The surface this binder covers runs across the target's beta strands, between a proline-rich N-terminal loop and a helix bearing two glutamines and a phenylalanine. It mixes charged side chains with hydrophobic patches, including a tryptophan in a neighboring loop. The target is a thioredoxin-like protein from Mucoromycotina, and the binder is an 84-residue helical minibinder that meets it mainly through its second and third helices.

Target sequence: MSFRPPKTLPILSLFHSAKIPQSRAAFELLQHKQRRPDGGDAYRLDIIDEQEPPTKDQLRQIAEFLPAKGQESPWRRMVKPEAPFQDGSEVAKLLHDQPSLLQRPLVVDWSLGRAAIGQPNLDDIQSLISERLQQKD

Starting binder: MSRRARRLYRKHRRLLKELKKLIEKYGRDKEKVAKMFRYVRRELENDISEVRGIDEEALAMLIYFHSKFLDIKAEYEKKYGSLQ

Modelled complex:
């Protein structure tokens, strides 16, 4: 085992829905910020469609990655308001059965352990991107 | 390389090899291929999340495999059309 990987771009995942205006705007923002002013890319973008909901383990990680937002639990933030549930243990099955209930856009930086939801606006996603861009090469 | 990094290297090298074999054999079956892409992506993301801040060598190697995964996906979509 003497493999040494070459340097590679960091990767941001976007849980996307083309049906949602904020998600289209997040996609455009991520593409725009990807290109450095002096050339090259700052990161690579992985787009995840509605047919691929997060697994139970991924949801726990995303809940841990989301910044605190008042008194609202991260599980409640990840799921559309019309979907009732009592706690996070129910969310994986809920989203498996109805993947459209996941709040989108949702951006995840798995290597930094950061996540941001672009509802109602893109402020949190802009902050996540800024933190990624501030990392050393 | 740590024992964890060696295990993760072998795991993801095998998963990408299996993904390439599945595409070679069943590439026109978009549903079957999409399931394998989802499985491999989930394994990469879980392992990246688990080693971040703990094992930087393993993290760098996993980011490399994640990049190779995206290369394979892009090549597939160029030949067979979007998975989405």
């Amino acid at each position: 085992m003497s493999f040494r990987p070459p340097k590679t771009l960091p990767i941001l995942s976007l849980f996307h829905s083309a049906k949602i205006p904020q998600s289209r705007a997040a996609f455009e923002l991520l593409q725009h910020k990807q290109r450095r002013p002096d050339g090259g890319d700052a990161y690579r973008l992985d787009i995840i469609d509605e047919q691929e909901p997060p697994t139970k383990d991924q949801l726990r990680q995303i809940a841990e990655f989301l910044p605190a937002k008042g008194q609202e639990s991260p599980w409640r933030r990840m799921v559309k308001p019309e979907a009732p549930f009592q706690d996070g243990s129910e969310v994986a099955k809920l989203l498996h059965d109805q993947p459209s209930l996941l709040q989108r856009p949702l951006v995840v930086d798995w290597s930094l352990g950061r996540a941001a939801i672009g509802q109602p606006n893109l402020d949190d996603i802009q902050s996540l991107i800024s933190e990624r861009l501030q990392q050393k090469d | 390389m740590s024992r964890r990094a060696r295990r993760l290297y072998r795991k993801h090298r095998r998963l990408l090899k299996e993904l390439k074999k599945l595409i070679e054999k069943y590439g026109r079956d978009k549903e079957k291929v999409a399931k394998m892409f989802r499985y491999v992506r989930r394994e990469l993301e879980n392992d990246i999340s688990e080693v971040r801040g703990i094992d930087e060598e393993a993290l760098a190697m996993l980011i490399y495999f994640h990049s190779k995964f995206l290369d394979i996906k892009a090549e597939y979509e160029k030949k067979y059309g979007s998975l989405q």

All the structures and outcomes here are computed from models of the interface, not measured. Each mutant changes one binder residue and is compared with the parent, the best design up to that point.

The first mutation is p.Arg42Val, in helix 2, where the arginine hydrogen-bonds to the backbone of target Pro53 and rests against Thr55. This mutant is far less likely to bind, by the model. It has no reliable pose, perhaps because valine is too short to reach that loop.

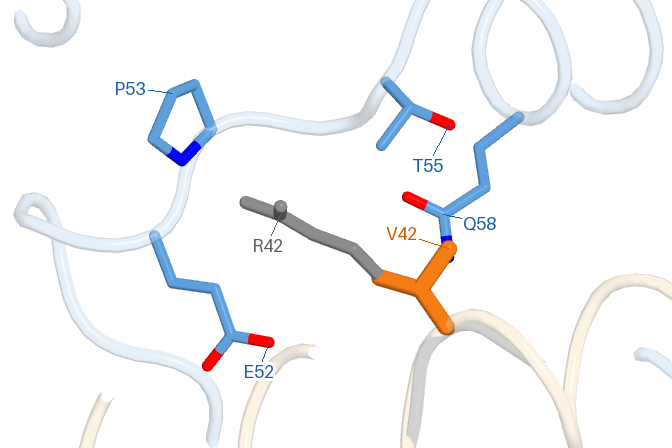
The p.Arg42Val mutant laid onto the parent's pose, with the old side chain gray, the new one orange, and target Glu52, Pro53, Thr55 and Gln58 blue. Each close-up shows one of several predicted models, with close polar atoms joined by dashes; only those that persist from model to model count as bonds in the text.

A turn along the helix, p.Asn46Tyr replaces a residue that only grazes target Asp57, Gln58 and Gln61. The mutation is computed to be highly unfavorable. The binder can no longer be placed with confidence, suggesting too little room for an aromatic ring.

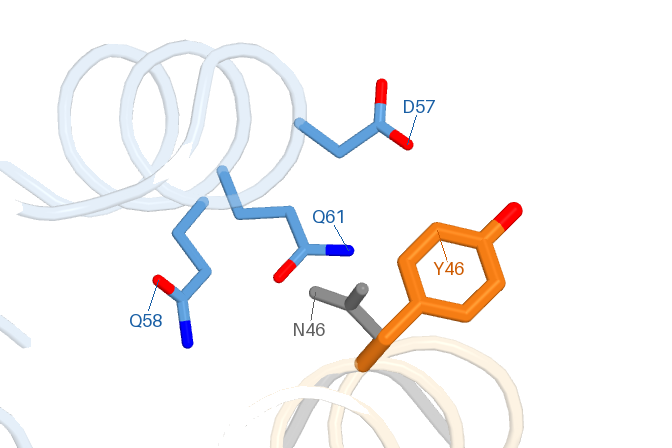
The p.Asn46Tyr mutant on the parent's pose, beside target Asp57, Gln58 and Gln61.

In helix 3, p.Met61Trp changes a methionine that lies against target Phe3. The modelled interface improves greatly, and this mutant becomes the parent. Trp61 touches target Phe3, Arg4 and Pro5, while binder Ala60 gains contact with Pro5 and binder Tyr64 loses Phe3. The broad indole probably suits a loop rich in aromatic and proline rings.

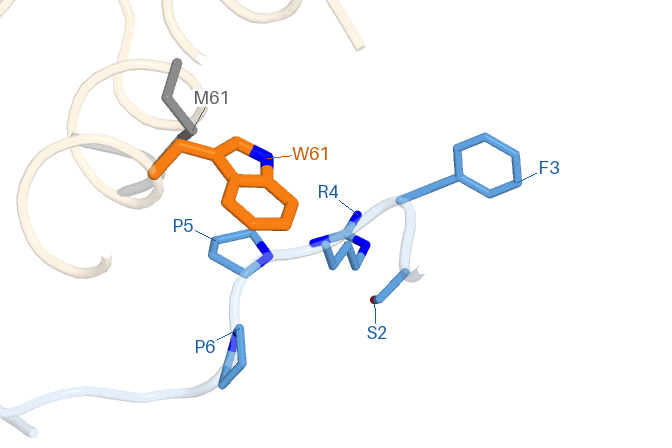
The p.Met61Trp site, with target residues Ser2 through Pro6.

Binder Ser67 hydrogen-bonds to target Arg44 through both backbone and side chain, and p.Ser67Asp puts an acid there. The result is expected to be a much weaker binder. Asp67 forms a salt bridge with Arg44, but the binder sits differently, so the charge pair may come at the expense of the wider fit.

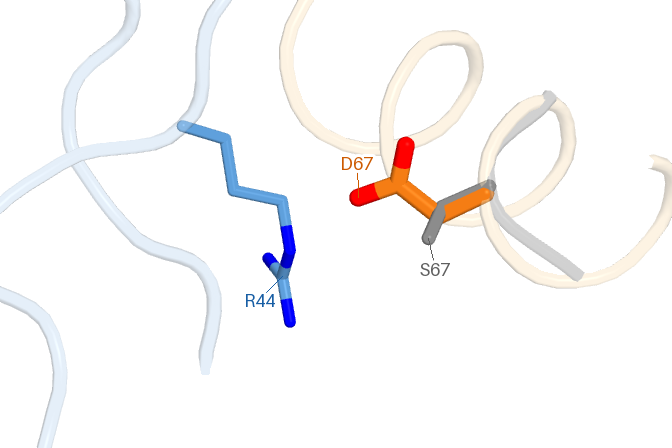
The p.Ser67Asp site and target Arg44, with the parent laid onto the new pose.

The mutation p.Arg52Glu reverses the charge of a binder loop residue that leans on target Ser111, Leu112 and Gly113. It is expected to hurt badly. No convincing pose emerges, possibly because the shorter acid cannot reproduce arginine's packing.

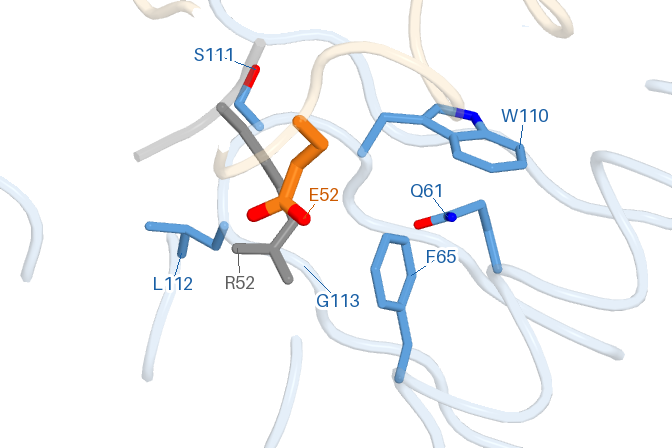
The p.Arg52Glu site, with target Gln61, Phe65 and Trp110 through Gly113.

Over in helix 1, p.Tyr9Ile replaces a tyrosine with no consistent target contact in this parent. The mutant is less likely to bind, by the model. Isoleucine makes no lasting contact either, and binder Asn46 gains a hydrogen bond to target Asp57, so the contacts do not explain the decline.

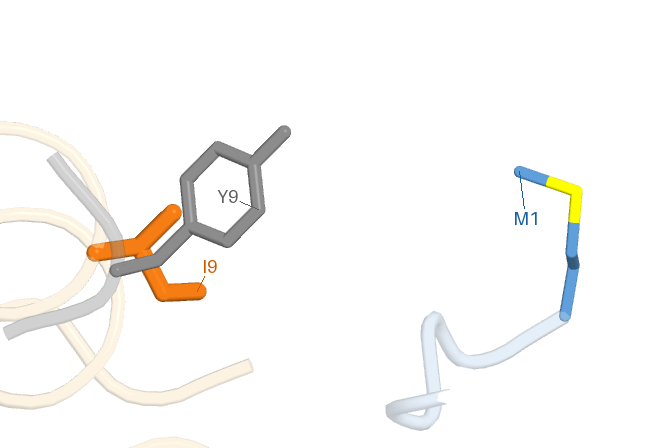
The p.Tyr9Ile site, with target Met1.

With p.Arg52Lys, another positive residue replaces the arginine lying along target Ser111, Leu112 and Gly113. The modelled interface deteriorates sharply. Lysine merely brushes target Trp110, and binder Ser49 loses its packing against target Gln61, though binder Lys73 gains a hydrogen bond to the backbone of target Ile47. Charge alone seems insufficient without arginine's reach and flat guanidinium group.

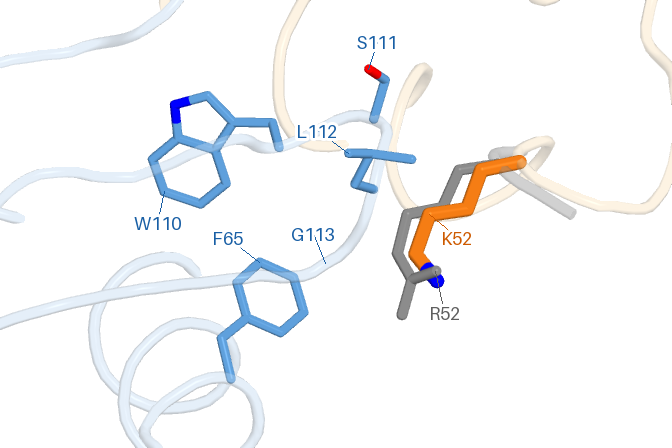
The p.Arg52Lys site, with target Phe65 and Trp110 through Gly113.

Next, p.Trp61Glu exchanges the ring covering target Phe3, Arg4 and Pro5 for a carboxylate. This is computed to be very unfavorable. The model finds no dependable pose, which fits a patch that needs nonpolar cover more than a partner for Arg4.

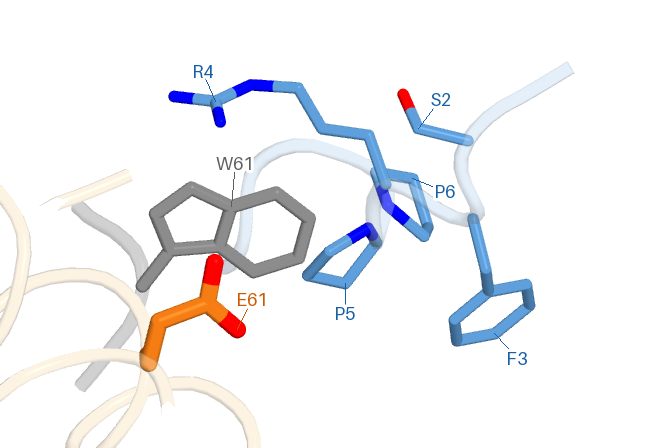
The p.Trp61Glu site, with target residues Ser2 through Pro6.

The mutation p.Asn46Gly removes the side chain that skims target Asp57, Gln58 and Gln61. A much weaker binder is expected. Glycine retains only a faint contact with Gln61 and may destabilize helix 2. Together with the tyrosine result, this suggests that a modestly sized polar residue fits here.

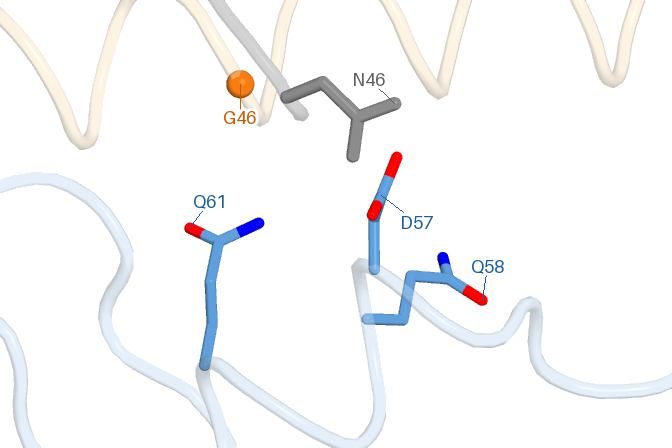
The p.Asn46Gly site, with target Asp57, Gln58 and Gln61.

In helix 3, p.His66Leu replaces a histidine that touches target Ile11 and hydrogen-bonds to target Asp46. By the model, binding becomes far less likely. Leucine keeps the Ile11 contact but loses the hydrogen bond, which may leave the acid poorly partnered. New contacts from binder Asn46 to target Asp57 and from binder Gln84 to target Gln51 do not compensate.

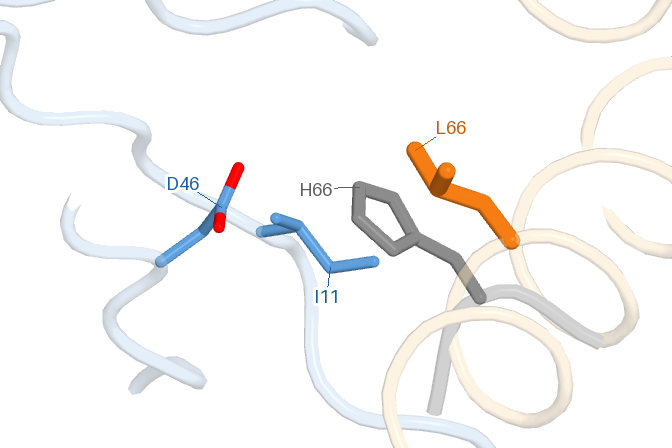
The p.His66Leu site, with target Ile11 and Asp46.

One turn away, p.Phe69Trp enlarges a ring that has no persistent contact with the target. This mutant is expected to be a much stronger binder and becomes the parent, keeping Trp61. Trp69 reaches target Asp46, while binder His66 loses its hydrogen bond to that residue and binder Leu70 its packing there. Binder Asn46 and Tyr64 gain hydrogen bonds to target Gln61 and Thr8, respectively, and binder Ile63 meets target Ser111. The benefit may reflect both the larger ring and these wider adjustments.

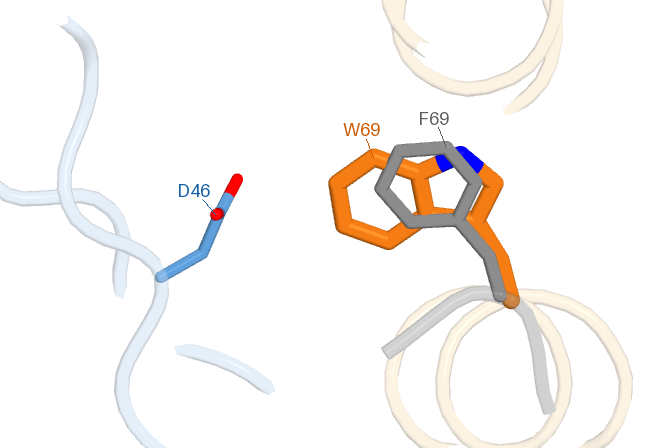
The p.Phe69Trp site, with target Asp46.

In this parent, binder His66 still rests on target Ile11, and p.His66Arg makes it longer and positively charged. The change is computed to be strongly unfavorable. The pose becomes uncertain, and since leucine also fares poorly, the site may need histidine's compact, polar ring.

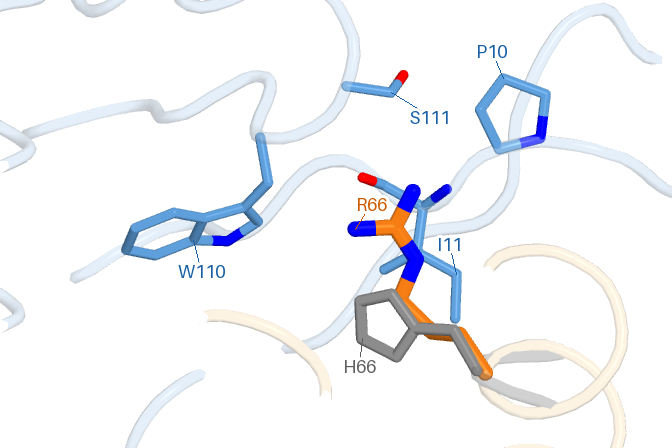
The p.His66Arg mutant on the parent's pose, with target Pro10, Ile11, Trp110 and Ser111.

The mutation p.Arg52Ser shortens the residue that spans target Ser111 to Gly113 and sits near the like charge of target Arg114. It is expected to hurt considerably. Serine touches Ser111 and hydrogen-bonds to its backbone but leaves Leu112 and Gly113 uncovered. Binder Asn46 also loses its bond to target Gln61, and binder Ile63 its contact with Ser111. As with glutamate and lysine, the loss of arginine's packing is the likely cost.

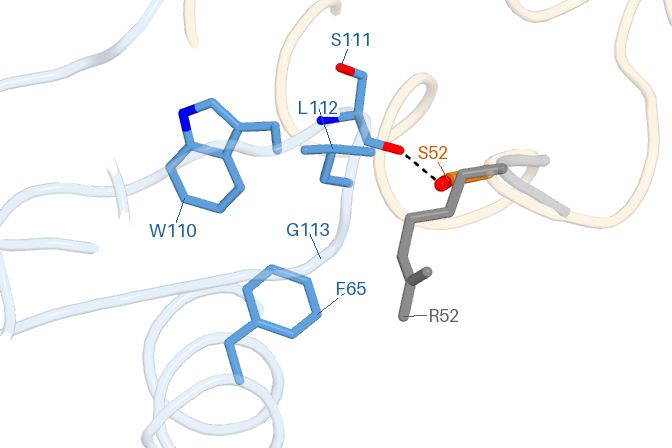
The p.Arg52Ser site, with target Phe65 and Trp110 through Gly113.

Binder Leu70 nestles against Ile11 and Arg44 on the target's strands, and p.Leu70Tyr makes it aromatic. The model rates this mutant much less likely to bind. It yields no trustworthy pose, perhaps because tyrosine overfills the space.

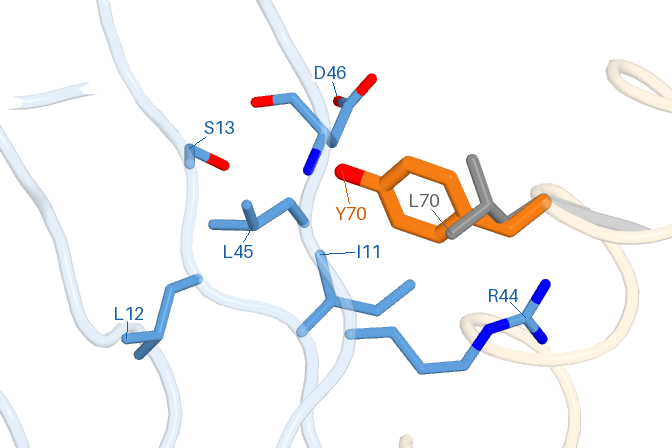
The p.Leu70Tyr mutant on the parent's pose, with target Ile11 through Ser13 and Arg44 through Asp46.

Back in helix 2, p.Arg42Leu replaces an arginine that now simply lies against target Thr55. A far weaker binder is expected. As with valine, the binder has no well-defined placement, suggesting that a hydrophobic side chain cannot stand in for arginine's length and polar tip.

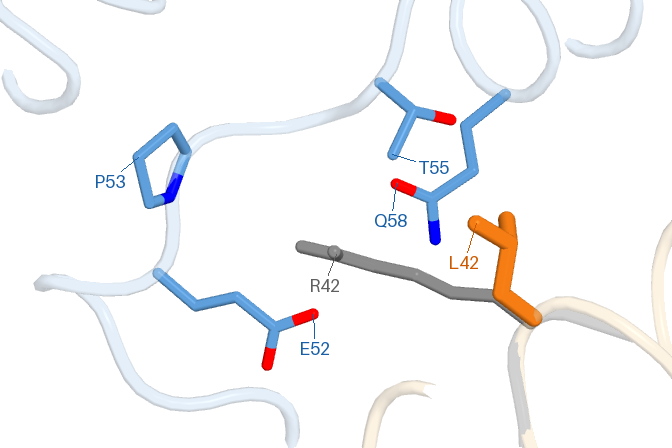
The p.Arg42Leu mutant on the parent's pose, with target Glu52, Pro53, Thr55 and Gln58.

On the same helix, p.Ser49Leu replaces a serine that touches and hydrogen-bonds to target Gln61. The modelled interface improves, and the mutation is kept. Leucine gives up that bond but contacts target Gln61, Phe65 and Trp110, probably filling a hydrophobic patch beyond serine's reach. Binder Asn46 switches its hydrogen bond to target Gln58, and binder Arg52 bonds to the backbone of target Ser111 and Leu112. Some packing is lost, from Arg52 to Leu112 and from binder Ile63 to Ser111.

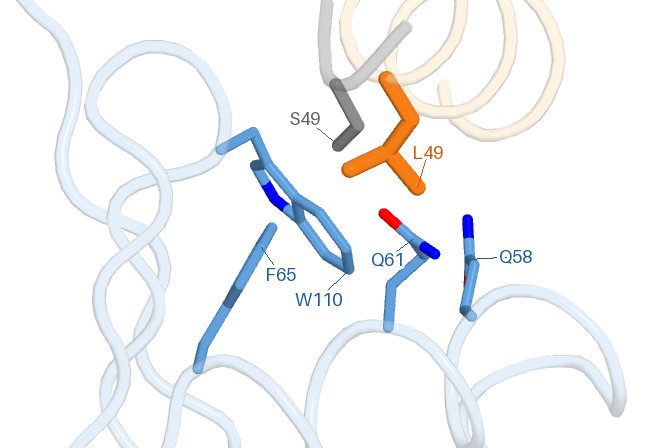
The p.Ser49Leu site, with target Gln58, Gln61, Phe65 and Trp110.

The best design of the series combines p.Ser49Leu, p.Met61Trp and p.Phe69Trp. Its interface is confidently predicted, and it is expected to be a much stronger binder than the starting design.

Final binder: MSRRARRLYRKHRRLLKELKKLIEKYGRDKEKVAKMFRYVRRELENDILEVRGIDEEALAWLIYFHSKWLDIKAEYEKKYGSLQ

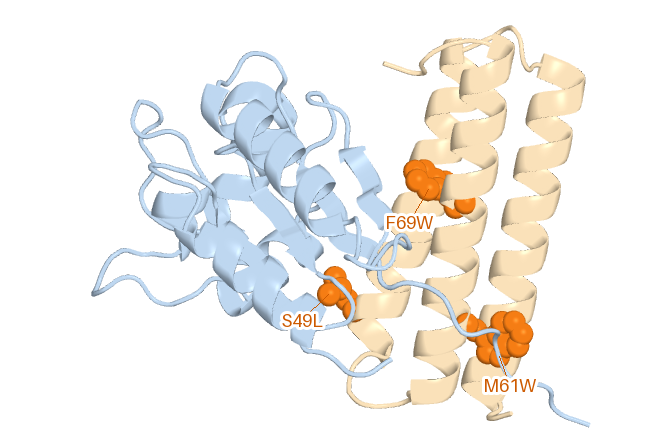
The final complex, with the target pale blue, the binder pale orange and the side chains that differ from the start as orange spheres.

Against this target, the predictions favor large hydrophobic side chains at three binder positions: tryptophan at 61 over the target's Phe3 to Pro6 loop, tryptophan at 69 beside target Asp46, and leucine at 49 against target Phe65 and Trp110. They also favor keeping binder Arg42 and Arg52, which combine packing with hydrogen bonds to the target's loop backbones. Elsewhere a close fit seems to matter most, with binder Asn46 facing the target's glutamines, binder Ser67 bonding to target Arg44, and binder His66 and Leu70 covering target Ile11.

The changes to avoid, by the model, are acids at 52, 61 and 67, tyrosine at 46 or 70, glycine at 46, leucine or arginine at 66, isoleucine at 9, and shorter substitutes for the arginines at 42 and 52, including even lysine at 52.